The target was a HEAT repeat-containing protein from Streptomyces.

Target sequence: MTALPNRRASVESPAGVPDSLPVPGRFAHLHPDDGACLMEAAALLSSGRFTDSPAGTHPALAALVRVVNDSVGDGARRALWPLAADLADARPAGRAYAPLLVGSVVDAARLVRPASRRLARHGRACRARAARLTHAPAGGPAARIGDLLWWRGPGRRHLEQAIGVLCSAPDADQRLSGLLREAVAQARQRTGGGAPSREFRCNR

Starting binder: SSRRELRRFLYEVSDELDDFADDDDDLDDFLERIIDKIEQFDDAVADLLLEIMESAGFGEDDFYRNFFKFLRNFRRFFRRL

Structure prediction before any mutation:
């Protein structure tokens, strides 16, 4: 009946994260005072809601964030905390984004096991789908079914297999952290989050 | 008609599925091909498939087992076609 609450220490904060955010935890939490995962922090920044599925983050990227957050050690997790602000506005358009993202995770796993025929097959599948979707219509019920089936079936399996290989590496934390940082940077770039545009340049 | 076209497609998929071993890699390749074919459906055929999938209780857990259950039981939804 009795459970120890997850206590947050105020002794330290990760670099680049506001002190008002909860300290990152390993798993999704029911309340901000219990700690937070990286996606919950991103949701608080963007909408003020404590959730691991914020609307400002592409669903495939959010899935990668959750898996990496849960897979890395505490130090690596803390070092990823500054990504929360970028994640709050990282929702690239286009149906090809999900297979391109999963393909990049597979490619990272192939660096760990370059002779794996299974990883090569997973990579080819992701590239083939991304290529088909580059010119495909954006909407309609056929597209919705296709994207649902792919993400819940083959796409999810490609991702899970690649993450398993990355987690087996002796430097898994560094590989997973680097992969996530690159994925967030590219998602921001594709979302159009650039430097602020200047208003009309009036010299007064 | 859209119902006859979808019924024919699902019977063909179900028959092909019976030929696969329980090798997840071969099943992934098969599903990729099926997805490509579905994406060529016109809206009427695709809408009907979506209605049937929703009626079958297509859940998030264990996608492959639920998809196999859908294929094995889709005839319950198509007997009137």
């Amino acid at each position: 009946m009795t459970a120890l609450p997850n206590r947050r220490a105020s002794v330290e904060s990760p670099a680049g994260v506001p002190d008002s955010l909860p300290v990152p935890g390993r798993f999704a939490h029911l309340h901000p005072d219990d700690g937070a995962c990286l996606m919950e922090a991103a949701a608080l920044l963007s909408s003020g809601r404590f959730t691991d599925s914020p609307a400002g983050t592409h669903p495939a990227l959010a899935a990668l964030v959750r898996v990496v957050n849960d897979s890395v050690g505490d130090g690596a997790r803390r070092a990823l905390w500054p990504l929360a602000a970028d994640l709050a506005d990282a929702r690239p358009a286009g149906r090809a984004y999900a297979p391109l993202l999963v393909g990049s995770v597979v490619d990272a796993a192939r660096l760990v096991r370059p002779a794996s025929r299974r990883l090569a097959r997973h990579g080819r599948a992701c590239r083939a789908r991304a290529a088909r979707l580059t010119h495909a219509p954006a909407g309609g019920p056929a597209a919705r079914i296709g994207d649902l089936l792919w993400w819940r079936g083959p796409g999810r399996r490609h991702l899970e297999q690649a993450i398993g290989v990355l987690c087996s590496a002796p430097d898994a934390d560094q590989r997973l952290s680097g992969l996530l940082r690159e994925a967030v940077a590219q998602a921001r770039q594709r979302t159009g989050g650039g430097a602020p545009s200047r208003e009309f340049r009036c010299n007064r | 008609s859209s119902r006859r076209e979808l019924r024919r497609f699902l019977y063909e998929v179900s028959d092909e599925l019976d030929d696969f071993a329980d090798d997840d890699d071969d099943l992934d390749d098969f599903l990729e091909r099926i997805i490509d074919k579905i994406e060529q459906f016109d809206d009427a055929v695709a809408d009907l498939l979506l209605e049937i999938m929703e009626s079958a209780g297509f859940g998030e857990d264990d996608f492959y087992r639920n998809f196999f259950k859908f294929l094995r039981n889709f005839r319950r939804f198509f007997r009137r076609l």

All structures and changes in binding described here were computed predictions, not laboratory measurements.

## Design 1: positions 36 and 47

With proline in place of Asp36 and asparagine in place of Asp47, the binder ranked higher than the start and became the incumbent. Pro36 still lay against target Arg132, and Asn47 against target Pro141. Binder positions 32 and 36 both lost their salt bridges to Arg132, so the contacts did not explain the gain.

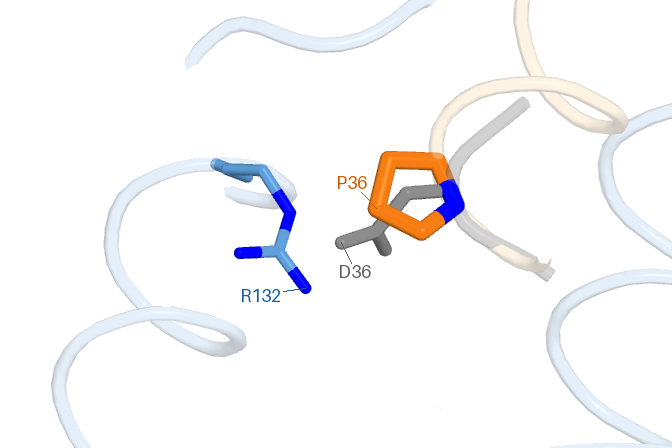
Proline (orange) in place of Asp36 (gray) beside target Arg132 (blue), with the old binder laid onto the new pose. Here and below, any dashes link polar atoms that lie close in one sampled model; the text goes by what most predictions agree on, which may be fewer bonds.

## Design 2: positions 28 and 54

Isoleucine in place of Asp28, with alanine in place of Glu54, was predicted to be very harmful, and no reliable complex emerged. Asp28 had rested against target Pro154 and Arg157, whereas Glu54 had only grazed target Arg7. Removing an acid beside Arg157 was the likelier cause, though it was not tested alone.

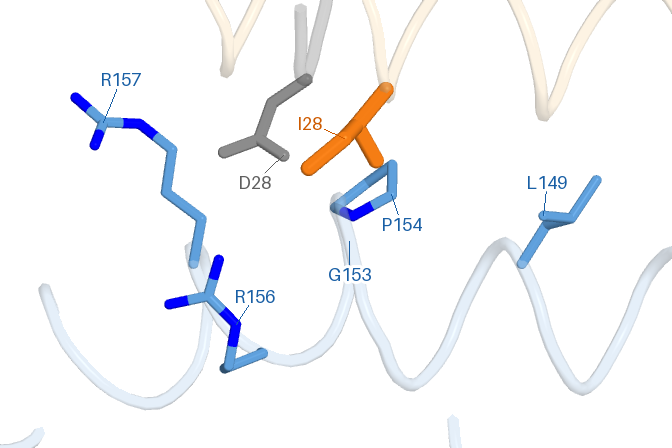
Isoleucine in place of Asp28, overlaid on the earlier pose near target Pro154 and Arg157.

## Design 3: positions 50 and 59

Alanine in place of both Leu50 and Gly59 was predicted to be harmless but no better, so the incumbent stayed. Position 50 lost most of its contact with target Ile145, and position 59 had no steady partner either way. Leucine's bulk therefore seemed dispensable.

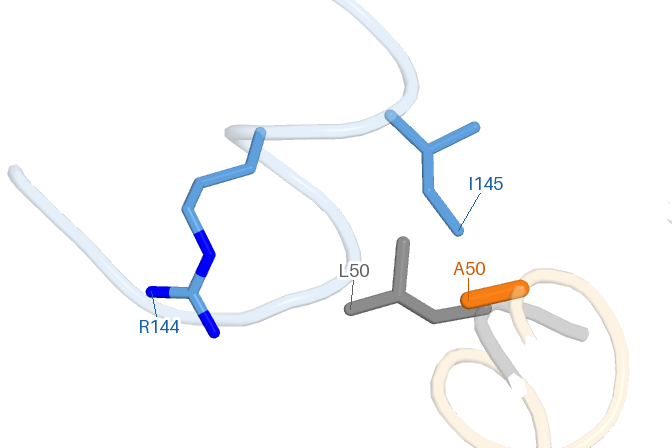
Alanine in place of Leu50 near target Arg144 and Ile145.

## Design 4: positions 50, 65 and 68

Glutamate in place of Leu50, leucine in place of Arg65 and arginine in place of Phe68 increased predicted affinity, and all were carried forward. Glu50, in the binder's third helix, kept the contact with target Ile145 and added a salt bridge to target Arg144. Positions 65 and 68 had no lasting target contact before or after, making the bridge a plausible but unproven explanation.

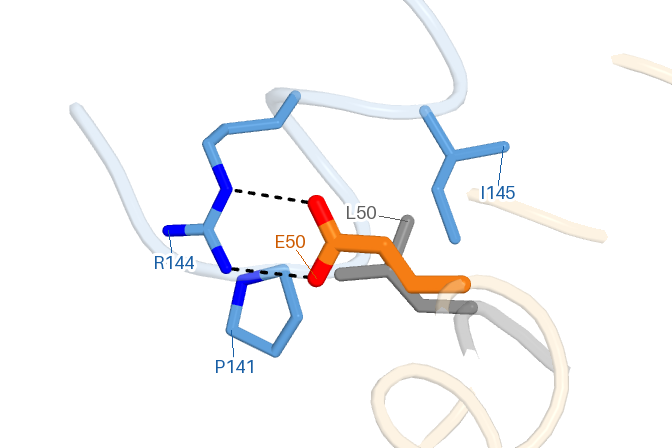
Glutamate in place of Leu50 with target Pro141, Arg144 and Ile145.

## Design 5: positions 38 and 50

A design with asparagine in place of both Ile38 and Glu50 ranked far lower and could not be placed reliably on the target. Both original residues had touched target Ile145, and Glu50 had paired with target Arg144. Since position 50 had tolerated alanine, suspicion fell more on putting a polar amide into Ile38's hydrophobic contact.

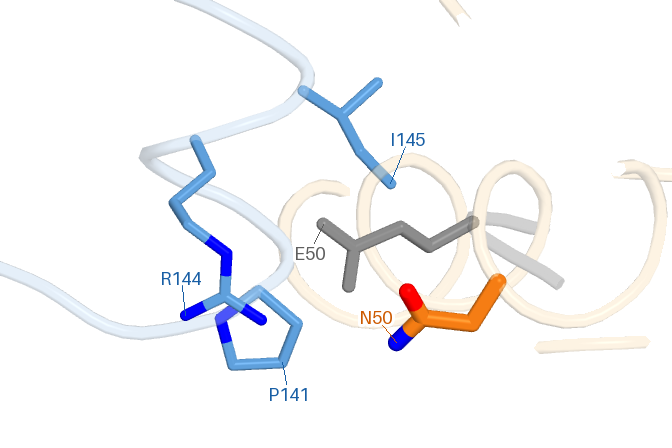
Asparagine in place of Glu50, overlaid on the earlier pose near target Arg144 and Ile145.

## Design 6: positions 28, 43 and 49

Tyrosine in place of Asp28, arginine in place of Asp43 and tyrosine in place of Leu49 sharply decreased predicted affinity, leaving the binding mode uncertain. Asp28 had formed a salt bridge with target Arg157, while Asp43 and Leu49 had met target Pro141 and Ile145, respectively. Losing acids against an arginine-rich surface, crowding it with rings, or both could have been responsible.

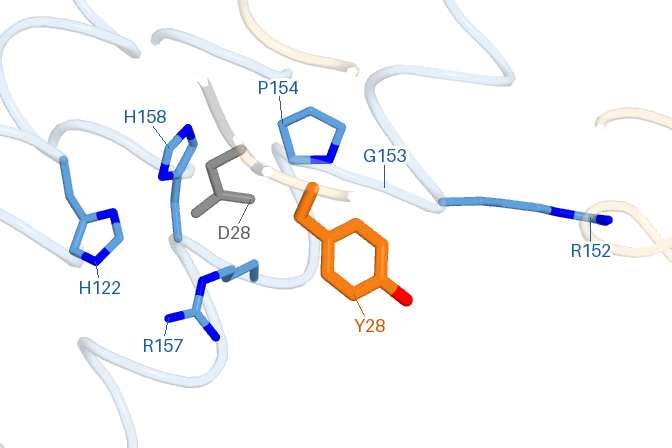
Tyrosine in place of Asp28 near target Pro154, Arg157 and His158.

## Design 7: positions 35, 36 and 58

Methionine in place of Ile35, tryptophan in place of Pro36 and lysine in place of Phe58 were together predicted to be very harmful. Met35 retained target Leu149 and Trp150 but lost Gly146, and Trp36 stayed against target Arg132. Lys58 gave up the phenylalanine's contact with Leu149, and binder Tyr64 left target Gly153. Poorer nonpolar packing probably contributed.

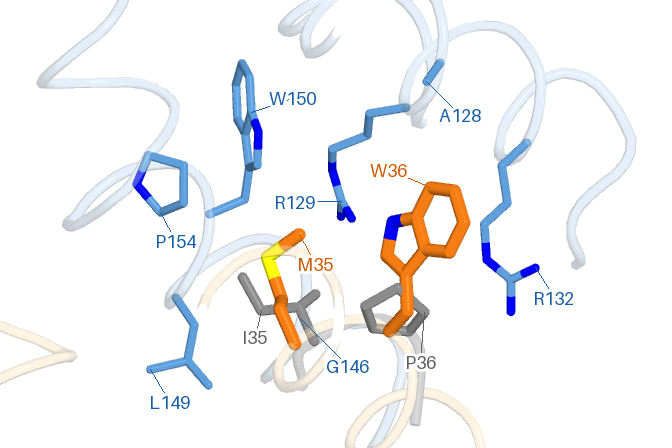
Methionine in place of Ile35 and tryptophan in place of Pro36 near target Arg132, Leu149 and Trp150.

## Design 8: positions 38 and 41

With phenylalanine in place of Ile38 and glycine in place of Phe41, the binder ranked far lower. Its positions 38 and 49 both lost target Ile145, and its Phe63 lost target Leu149. The ring may have fitted poorly, or glycine may have loosened the loop where Phe41 had brushed target Ala142.

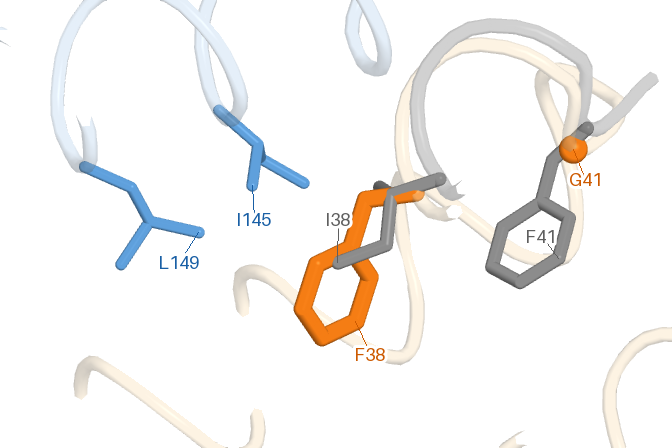
Phenylalanine in place of Ile38 and glycine in place of Phe41, with target Ile145 and Leu149.

## Design 9: positions 38 and 43

Threonine in place of Ile38 and glutamate in place of Asp43 decreased predicted affinity. Glu43 preserved the contact with target Pro141, but the smaller, more polar Thr38 only skimmed target Ile145 and its neighbors. This again suggested that isoleucine suited the hydrophobic patch.

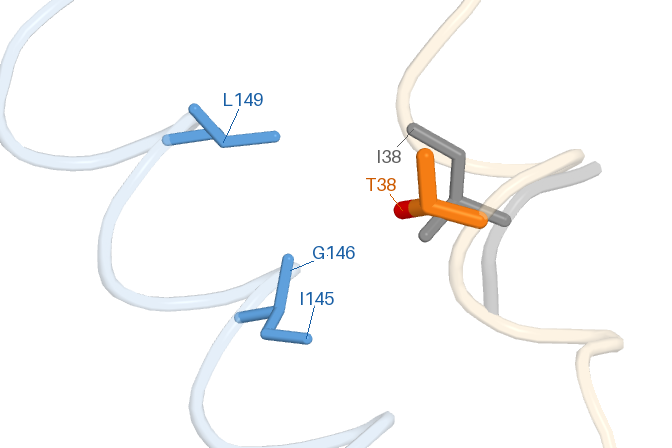
Threonine in place of Ile38 near target Ile145, Gly146 and Leu149.

## Design 10: positions 46 and 60

Leucine in place of Ala46, paired with lysine in place of Glu60, was predicted to be harmful. Leu46 kept target Pro141 and Ala142 and reached Ile145, apparently displacing binder Ile38 from it. Lys60 lost glutamate's faint contact with target Arg152, whose charge may have repelled it.

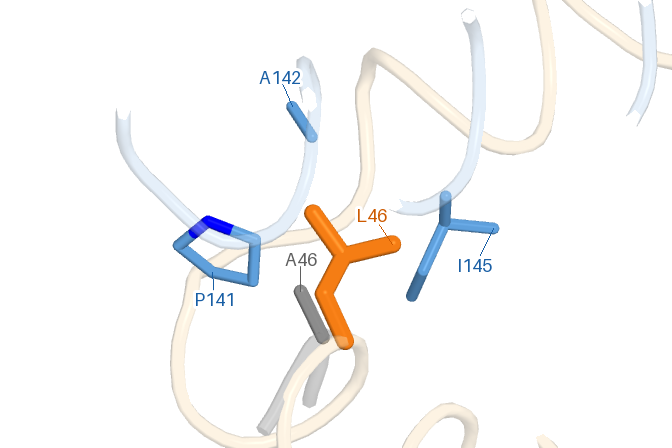
Leucine in place of Ala46 beside target Pro141, Ala142 and Ile145.

## Design 11: positions 36 and 47

Carrying glutamate in place of Pro36 and alanine in place of Asn47, this design ranked higher and became the incumbent. Glu36 restored a salt bridge to target Arg132, while Ala47 remained against target Pro141. Binder Asp22 gained a backbone hydrogen bond to target Arg157, and binder Asp26 a salt bridge to target Arg121. Both new residues also favor helices, which may have steadied the binder's second and third helices.

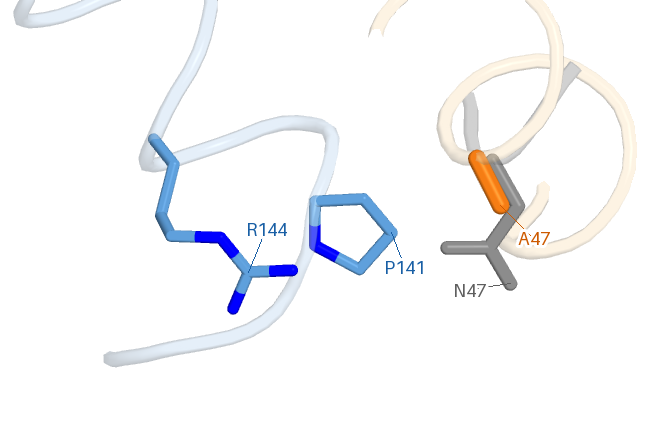
Alanine in place of Asn47 near target Pro141 and Arg144.

## Design 12: positions 28, 61 and 67

Glutamate in place of Asp28, serine in place of Asp61 and glutamate in place of Phe67 decreased predicted affinity. Glu28 bridged to target Arg121 and Arg157, Ser61 grazed target Arg152, and position 67 traded target Leu149 for a salt bridge to Arg157. However, binder Asp22 and Asp26 lost their recently gained bonds, and binder Phe63 also left Leu149. These losses seemingly outweighed the new charge pairs.

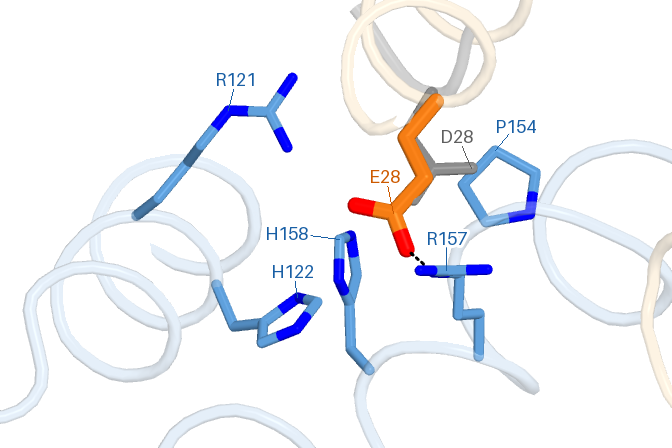
Glutamate in place of Asp28 near target Arg121 and Arg157.

## Design 13: positions 58, 64 and 67

The combination of tyrosine in place of Phe58, alanine in place of Tyr64 and glutamate in place of Phe67 ranked lower. Tyr58 touched target Leu148 as well as Leu149, but Ala64 forfeited contact with target Gly153 and a hydrogen bond to target Arg157. Glu67 again paired with Arg157 as binder positions 63 and 67 left Leu149. Either loss of an aromatic ring could have mattered.

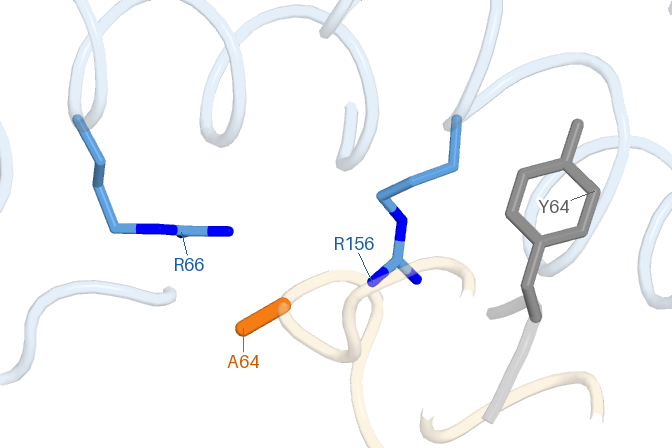
Alanine in place of Tyr64 with target Arg66 and Arg156, the old binder laid onto the new pose.

## Design 14: positions 39 and 41

Arginine in place of Glu39 and tryptophan in place of Phe41 were predicted to be severely harmful, yielding no trustworthy complex. Glu39 had formed salt bridges with target Arg95 and Arg129, while Phe41 had been marginal to the interface. Although target Asp147 lay nearby, reversing the charge probably set the binder against both arginines.

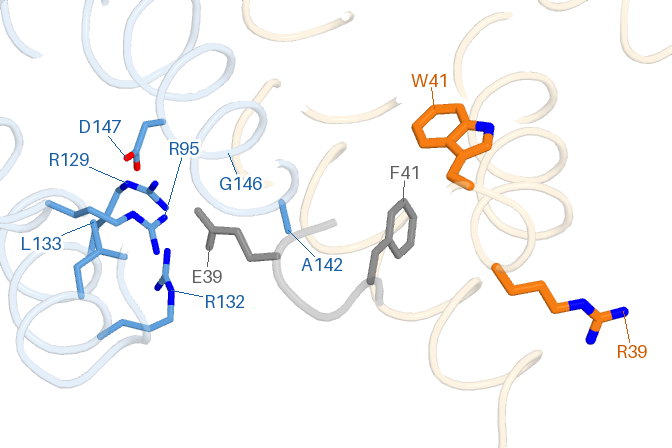
Arginine in place of Glu39 and tryptophan in place of Phe41, overlaid on the earlier pose near target Arg95, Arg129 and Asp147.

## Design 15: positions 58 and 67

With tyrosine in place of Phe58 and glutamate in place of Phe67, predicted affinity decreased. Tyr58 again reached target Leu148 and Glu67 paired with target Arg157, while binder positions 63 and 67 lost target Leu149. Binder Tyr64 was intact this time, so the decline did not require its removal. Glu67, shared with designs 12 and 13, was the likeliest cause.

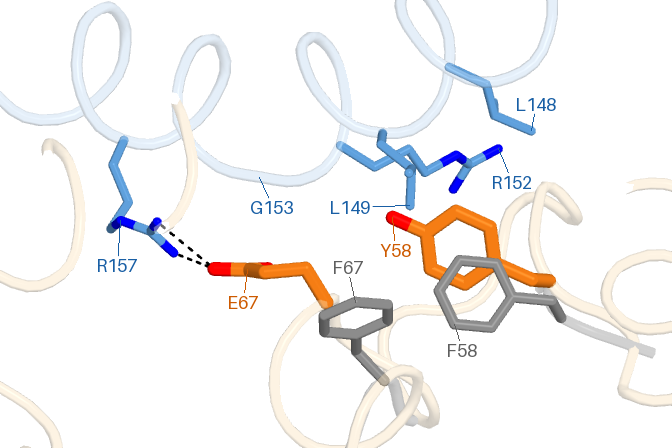
Tyrosine in place of Phe58 and glutamate in place of Phe67 near target Leu148, Leu149 and Arg157.

## The resulting binder

Design 11 was the best overall, ranking far higher than the start with a confidently predicted interface. It carried glutamate in place of Asp36 and Leu50, alanine in place of Asp47, leucine in place of Arg65 and arginine in place of Phe68.

Final binder: SSRRELRRFLYEVSDELDDFADDDDDLDDFLERIIEKIEQFDDAVAALLEEIMESAGFGEDDFYLNFRKFLRNFRRFFRRL

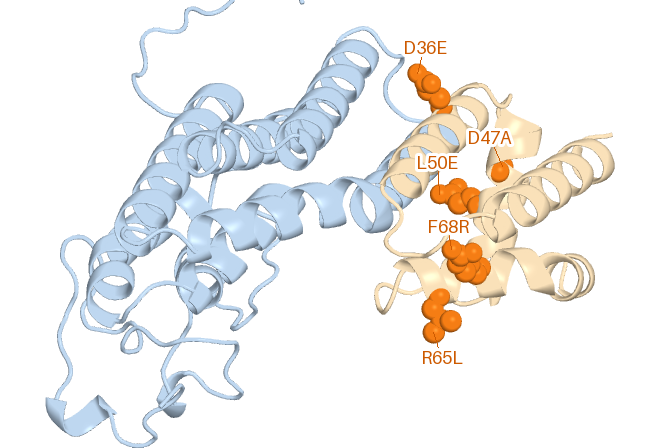
The final complex, with the target pale blue, the binder pale orange and side chains differing from the start as orange spheres.

The predictions favored close nonpolar packing along the target's helical surface from Pro141 to Pro154. The binder supplied aliphatic side chains at Leu31, Ile35, Ile38, Leu49 and Met53, small ones at Ala46 and Ala47, and aromatic rings at Phe58, Phe63, Tyr64 and Phe67. Around this patch they favored binder acids facing target arginines: Asp28 with Arg157, Glu32 and Glu36 with Arg132, Glu39 with Arg95 and Arg129, and Glu50 with Arg144.

Because mutations always came in groups, preferences at single positions remained inferences. The predictions argued against removing the acids at binder positions 28 and 39, making position 38 polar or aromatic, enlarging Ala46, and exchanging the aromatic cover over target Leu149 for charged residues, even when that added a salt bridge.